Redesigning a three-helix minibinder against the Clitocybe nebularis ricin B-like lectin

The target is the ricin B-like lectin from the mushroom Clitocybe nebularis; the sequence shown may be one domain of it.

Target sequence: MSITPGTYNITNVAYTNRLIDLTGSNPAENTLIIGHHLNKTPSGYGNQQWTLVQLPHTTIYTMQAVNPQSYVRVRDDNLVDGAALVGSQQPTPVSIESAGNSGQFRIKIPNLGLALTLPSDANSTPIVLGEVDETSTNQLWAFESVSAV

Starting binder, 81 residues: QKFSLKDAEKYIKIIIKDASKMSEDEFYDLIEKLLEFLEEFFEEPKTEEDKKEAAKLELKAIYLLIKLYENKKAKKEAKKQ

The structures are computed models, and each effect reported here rests on how a structure prediction model rates the interface, not on a measurement.

The first step is L59Y, on helix 3 of the binder. If L59Y were made, binding of this binder to the target would probably be badly compromised. In the starting design, L59 sits against the target's L79, P93 and P110, a greasy patch. With Y59 the model no longer commits to a placement of the binder, so no new contacts can be read. A likely reason is size: tyrosine is bulkier than leucine and carries a polar hydroxyl. The starting design remains the working design.

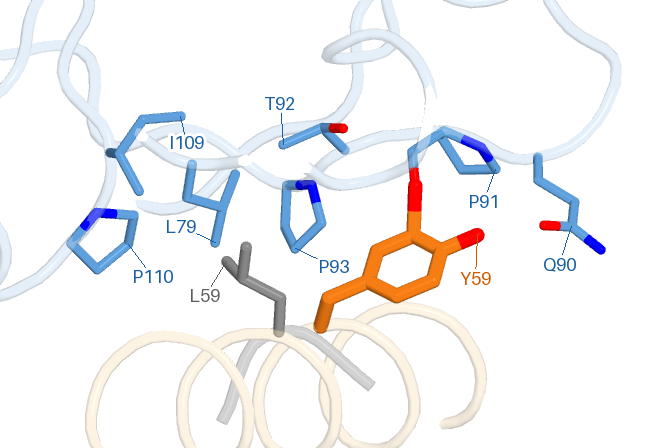
Close-up of L59Y, with the old side chain in gray, the new one in orange and target residues, including L79, P93 and P110, in blue. In every panel, a dashed line is a polar contact in that particular model; a bond that most other predictions lack is treated as absent in the text.

The next step is I31Y, on helix 2. Per the model, binding after I31Y moves sharply downward relative to the working design. The binder's I31 rests on the target's L55 and P56, two nonpolar loop residues. Once it becomes Y31, the binder's position is uncertain and those contacts cannot be relied on. The larger, partly polar ring probably does not fit where the compact isoleucine did. The substitution is dropped.

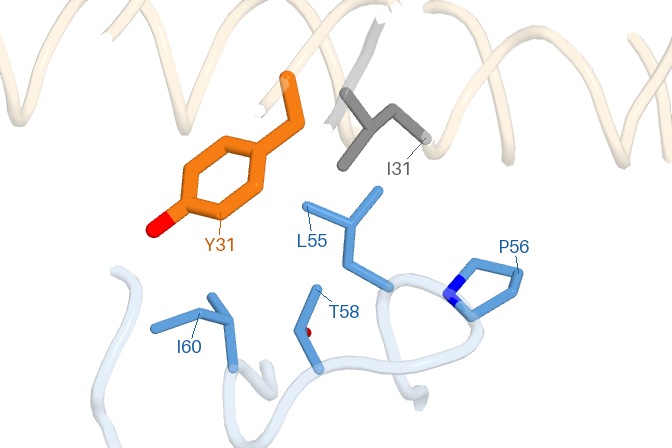
Close-up of I31Y on the binder, with the target's L55, P56, T58 and I60.

Three helix 2 substitutions now come together: I31L, E39Q and F42Y. Benchmarked against the working design, the I31L, E39Q, F42Y variant is ranked lower for predicted binding. Before the change, I31 covers the target's L55 and P56, F42 lies against the target's N111, and E39 only grazes N111. Afterward the model gives no trustworthy placement for any of the three. The new hydroxyl on Y42, the lost charge at Q39 and the altered shape at L31 could each contribute, and nothing here separates them. The working design is unchanged.

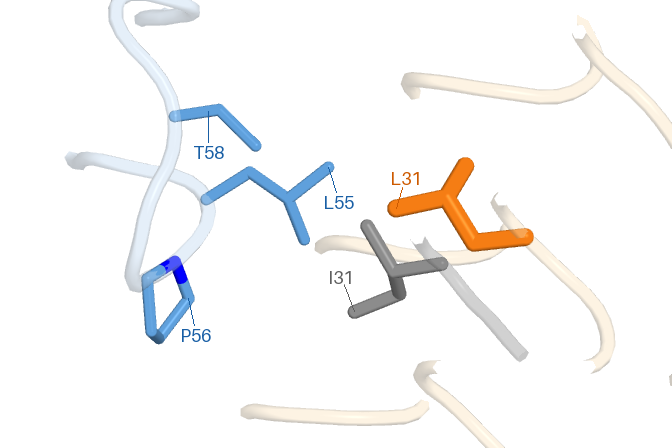
Close-up of I31L on the binder, with the target's L55, P56 and T58.

Another group follows: E39F on helix 2, with Y63Q and E70R on helix 3. The affinity of the E39F, Y63Q, E70R variant for the target is estimated to be lower than that of the working design. Y63 had been lying on the target's P91 and E70 on the target's V53, while E39 made only a marginal contact with N111. In the variant, the interface is not confidently placed. Replacing an aromatic ring with a polar amide beside a proline may cost contact, but the other two substitutions could matter as much. None is kept.

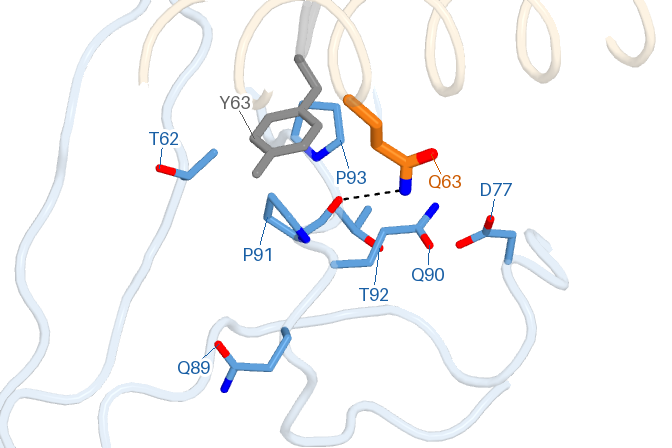
Close-up of Y63Q on the binder, with target residues including T62, P91 and P93.

The next group is F42S on helix 2, with A55R and L65V on helix 3. It is F42S, A55R and L65V whose consequences for binding are reported here: predicted binding worsens by a large margin. F42 had covered the target's N111, A55 had sat against the target's L112, and L65 had come only marginally near L55. The model cannot place the changed binder with confidence. The set removes a ring at 42, puts a long charged side chain where a small alanine met a leucine, and trims 65; any of these may be to blame. The working design still stands.

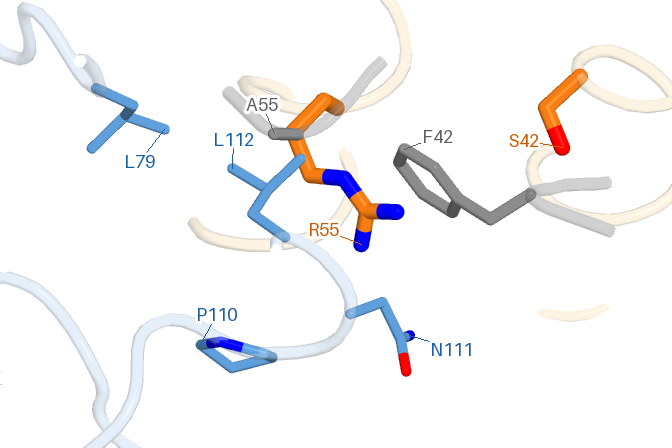
Close-up of F42S and A55R on the binder, with the target's L79, P110, N111 and L112.

The next step is K17D, on helix 1. In the model, K17D renders the binder stickier toward the target. Yet K17 has no steady contact with the target, and neither does D17, so the contacts do not explain the gain. The substitution reverses a charge, which might act at longer range or within the binder itself, but that is only a possibility. K17D is carried forward, and the working design now has D17.

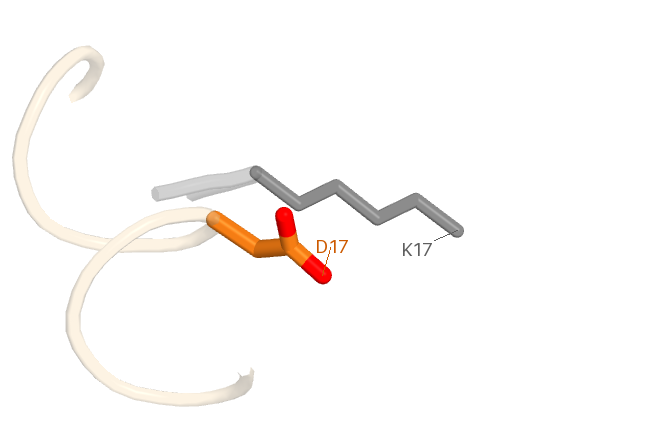
Close-up of K17D on the binder, where no target residue is close enough to be drawn.

Attention returns to helix 3 with E58T. If E58T were made, binding of this binder to the target would probably be severely compromised. In the model, E58 forms a hydrogen bond to the target's N111. With T58, the binder loses its confident placement, and no replacement for that bond can be read. Threonine can also form hydrogen bonds, but it is shorter and uncharged, so it may simply not reach. E58 stays.

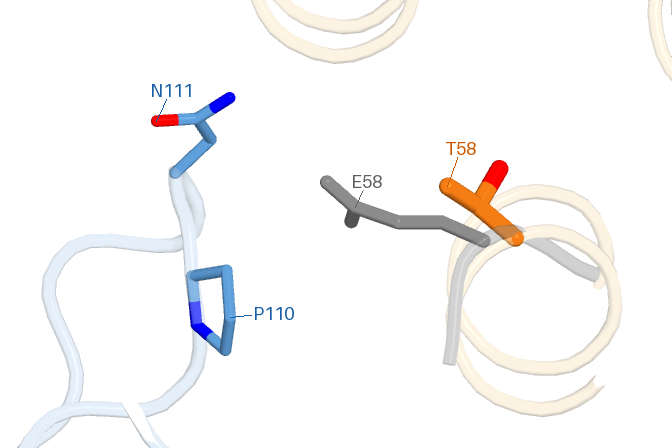
Close-up of E58T on the binder, with the target's P110 and N111.

The next step is I66F, also on helix 3. Per the model, binding after I66F moves upward relative to the working design. I66 touches only the target's L55. F66 spreads over V53, Q54, L55, I60, Y61, T62 and P93 of the target, and the binder's L59 also picks up a contact with the target's D77. The likely reason is that a broad, nonpolar ring covers far more of this largely hydrophobic surface than isoleucine can. I66F joins K17D in the working design.

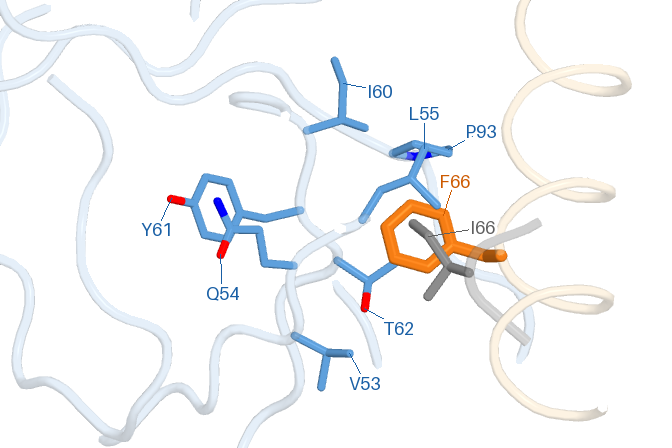
Close-up of I66F on the binder, with target residues including V53, L55, I60, Y61 and P93.

Three substitutions are made at once: Y28I on helix 2, with L59Q and Y63M on helix 3. Benchmarked against the working design, the Y28I, L59Q, Y63M variant is ranked higher for predicted binding. Y28 had covered the target's P56 and H57, and I28 keeps only H57. L59 had touched D77 and L79 of the target, while Q59 meets L79 and P93. Y63 had met P91 alone, and M63 reaches T62, P91 and P93. There are small losses too: E58 no longer packs against N111, and F66 lets go of P93. Methionine's long, flexible, nonpolar side chain may suit the prolines, but the gain belongs to the group and cannot be assigned to one member. All three are carried forward.

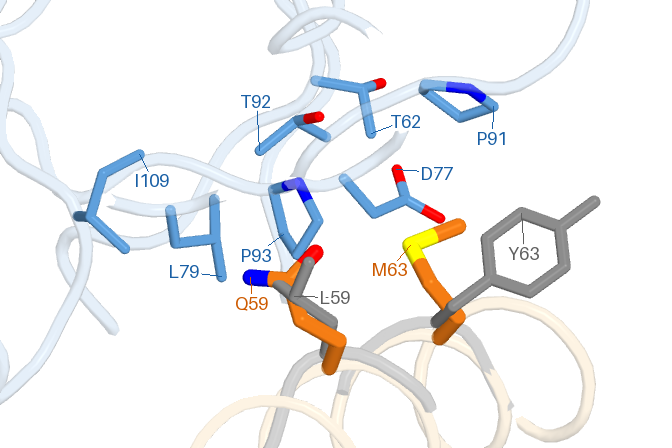
Close-up of L59Q and Y63M on the binder, with target residues including T62, L79, P91 and P93.

The next step is I62L, on helix 3. The affinity of the I62L variant for the target is estimated to be close to that of the working design. I62 touches the target's P93 and P110; L62 keeps P93 but not P110, and the neighboring M63 loses its contact with T62. Isoleucine and leucine are equally greasy and nearly the same size, which probably explains why so little changes overall. With no gain, I62 is retained.

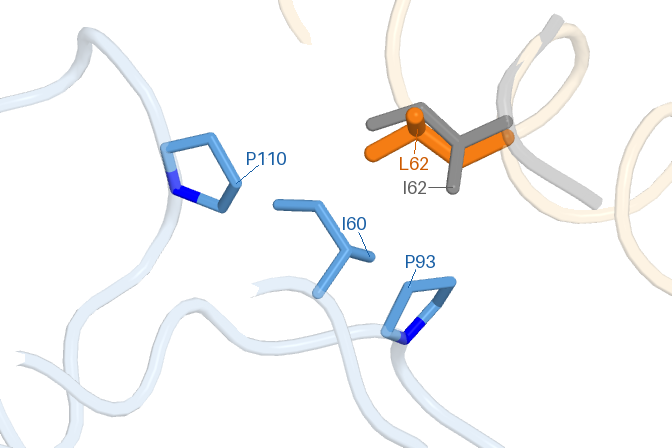
Close-up of I62L on the binder, with the target's I60, P93 and P110.

Next comes K52I, near the start of helix 3. It is K52I whose consequences for binding are reported here: predicted binding worsens. K52 has no steady contact with the target in the working design, and I52 gains only a faint touch on L79 and V80. Meanwhile the binder's F42 loses the target's L112, and E58 loses P110. Swapping a charged side chain for a greasy one at a spot with so little to cover probably brings no benefit, though why the neighbors loosen is not clear from the contacts. K52 stays.

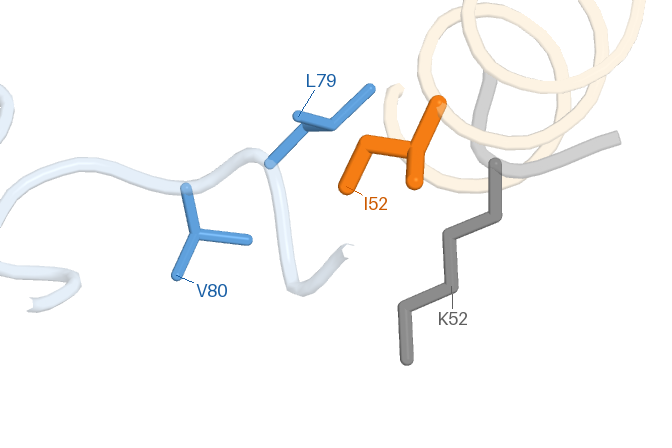
Close-up of K52I on the binder, with the target's L79 and V80.

Three helix 3 substitutions follow together: E58T, L65M and Y69L. In the model, the E58T, L65M, Y69L variant is less sticky toward the target. E58 had hydrogen-bonded to the target's N111 and packed against P110, but T58 merely grazes N111. M65 keeps its predecessor's contact with the target's L55, and L69 likewise keeps P56. Across on helix 2, I28 loses H57, and I31 loses both L55 and P56. The shorter, uncharged T58 is a plausible contributor, in line with its earlier result alone, but the group does not prove it. The working design is unchanged.

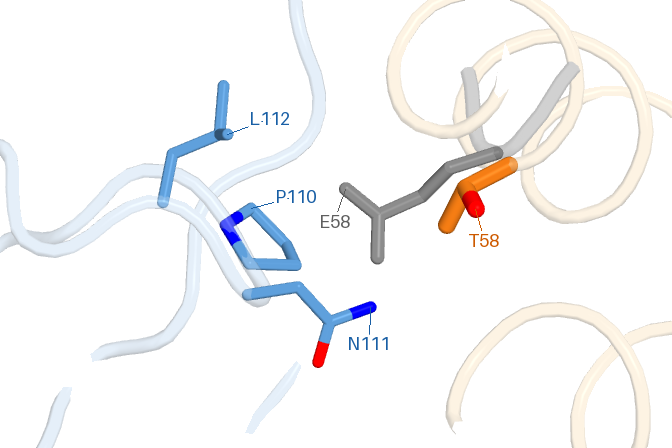
Close-up of E58T on the binder, with the target's P110, N111 and L112.

The next step is L38V, on helix 2. If L38V were made, binding of this binder to the target would probably be heavily compromised. The direct contact hardly differs: L38 and V38 each make only a slight approach to the target's N111. The one recorded loss is E58's contact with P110, which seems too small to account for the drop. Valine is smaller than leucine, so it may fill space less well within the binder, though the contacts cannot confirm this. L38 stays.

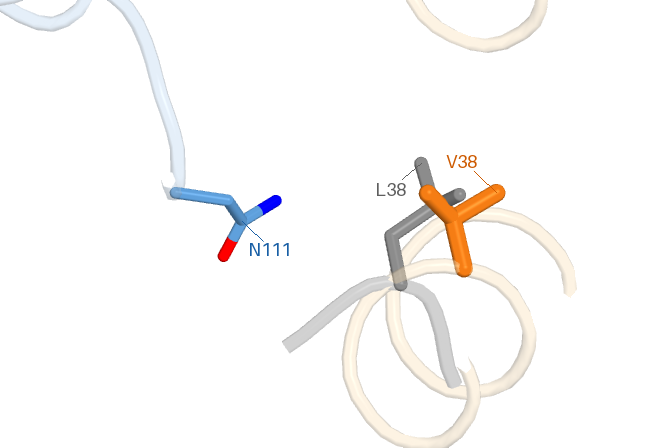
Close-up of L38V on the binder, with the target's N111.

Another group combines F42L on helix 2 with F66K and E70L on helix 3. Per the model, binding after F42L, F66K and E70L moves steeply downward relative to the working design. F42 had covered the target's N111 and L112, F66 had spread over V53, Q54, L55, I60, Y61 and T62, and E70 had only skimmed V53. None of the new side chains has a dependable position. Putting a charged lysine where a ring met a mostly nonpolar surface is a likely cause, but F42L and E70L changed at the same time. All three are set aside.

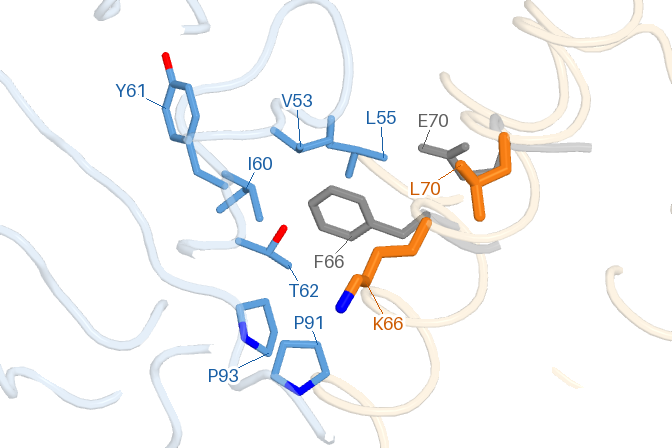
Close-up of F66K and E70L, with the variant laid onto the earlier design's pose and target residues including V53, L55, I60 and Y61.

The next step is I28Q, on helix 2. Benchmarked against the working design, the I28Q variant is ranked equally for predicted binding. I28 packs on the target's H57. Q28 keeps that contact and adds a hydrogen bond from its side chain to the backbone of P56. The new bond may roughly offset the loss of a nonpolar side chain, leaving little net change. I28 is kept.

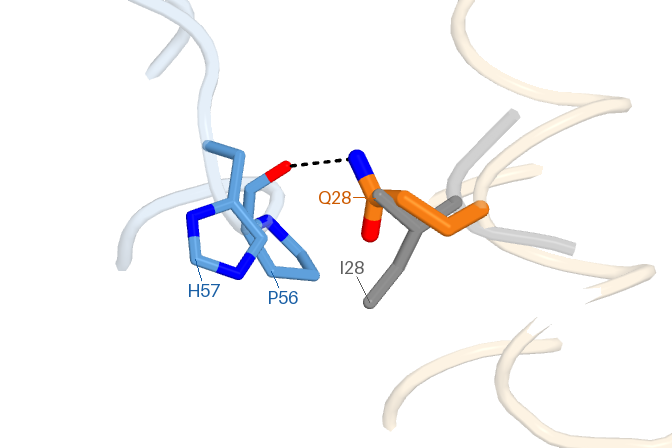
Close-up of I28Q on the binder, with the target's P56 and H57.

Next is F66V, on helix 3. The affinity of the F66V variant for the target is estimated to be far lower than that of the working design. F66 touches six target residues, V53, Q54, L55, I60, Y61 and T62, whereas V66 only brushes L55. The binder also shifts on the target, and helix 2 lets go: I28 loses H57, and I31 loses L55 and P56. Valine is nonpolar but small, so it probably cannot cover the surface that the ring covers. F66 stays.

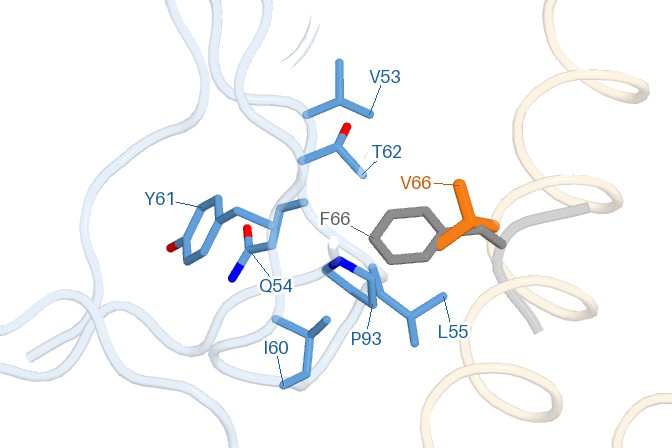
Close-up of F66V on the binder, with target residues including V53, L55, I60, Y61 and T62.

The next step is Y69L, this time on its own. It is Y69L whose consequences for binding are reported here: predicted binding worsens. Both Y69 and L69 pack on the target's P56, so the direct contact survives. What goes missing lies elsewhere, as the binder's I31 loses P56 and E58 loses P110. Leucine lacks tyrosine's aromatic ring, which may make for a poorer partner to the proline. Y69 is retained.

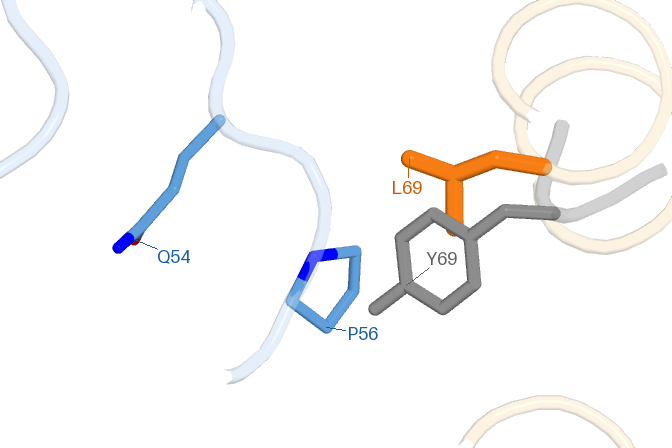
Close-up of Y69L on the binder, with the target's Q54 and P56.

Position 66 is changed again, now with F66Q. In the model, F66Q renders the binder less sticky toward the target. Of the six target residues under F66, Q66 holds only L55. Glutamine is polar and lacks the ring, so it is probably a poor cover for this mainly nonpolar patch. The drop is smaller than with F66V, where the binder also shifted. F66 stays.

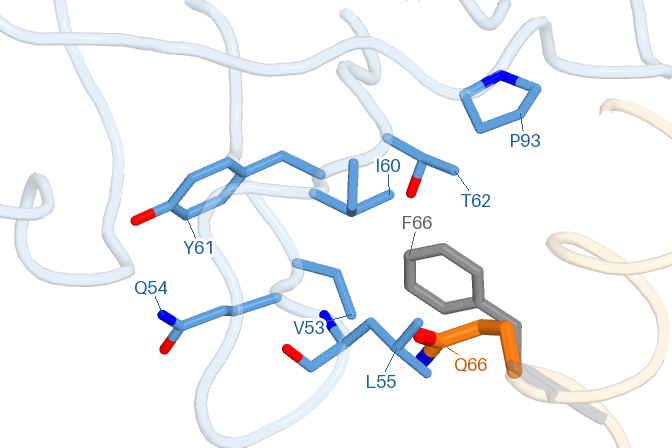
Close-up of F66Q on the binder, with target residues including V53, L55, I60, Y61 and T62.

The next step is L38Y, on helix 2. If L38Y were made, binding of this binder to the target would probably be greatly compromised. L38 makes only a slight contact with the target's N111, and Y38 makes no steady one. The larger losses are nearby: F42 gives up N111 and L112, and I31 gives up P56. Tyrosine is much bulkier than leucine and may disturb the helix around it. L38 is kept.

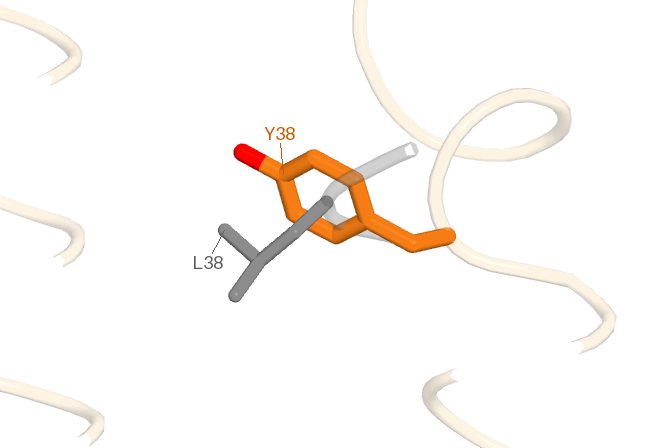
Close-up of L38Y, with the old binder laid onto the new pose and no target residue close enough to be drawn.

The overall best is therefore the working design reached with Y28I, L59Q and Y63M, which also carries K17D and I66F. It is predicted to bind far better than the starting design, and the model places its interface with confidence.

Final binder sequence: QKFSLKDAEKYIKIIIDDASKMSEDEFIDLIEKLLEFLEEFFEEPKTEEDKKEAAKLEQKAIMLLFKLYENKKAKKEAKKQ

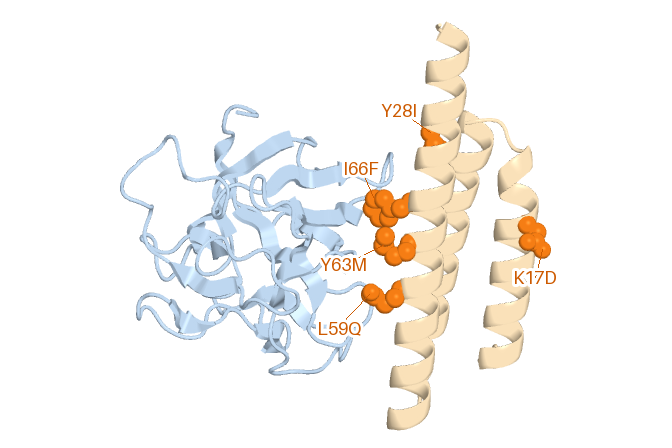
The whole final complex, with the target in pale blue, the binder in pale orange and the side chains that differ from the start as orange spheres.

For this target, the predictions favor a binder that lays two helices over a mostly nonpolar surface rich in prolines. The clearest lesson is at binder position 66, which wants a large aromatic side chain: phenylalanine covers V53 through L55 and I60 through T62 of the target, while isoleucine, valine and glutamine all fare worse, and lysine fails as part of a group. Position 58 favors glutamate, which bonds to the target's N111; threonine is predicted to be much worse alone. Position 69 favors tyrosine over leucine against P56. Position 31 is best left as isoleucine on L55 and P56, since tyrosine is strongly disfavored, though the case against leucine comes only from a group. Position 38 favors leucine over both valine and tyrosine, despite its slight contact with the target.

Other positions allow more freedom or leave more doubt. Position 62 accepts isoleucine or leucine, and 28 accepts isoleucine or glutamine. Tyrosine at 59 is best avoided; glutamine there and methionine at 63 belong to a favorable group, but their separate worth is unknown. Keeping phenylalanine at 42 and alanine at 55 is prudent, although their replacements were tried only in company. A greasy residue at 52 is not favored. Aspartate at 17 is predicted to help for reasons the contacts do not show, a reminder that a residue away from the interface can still matter.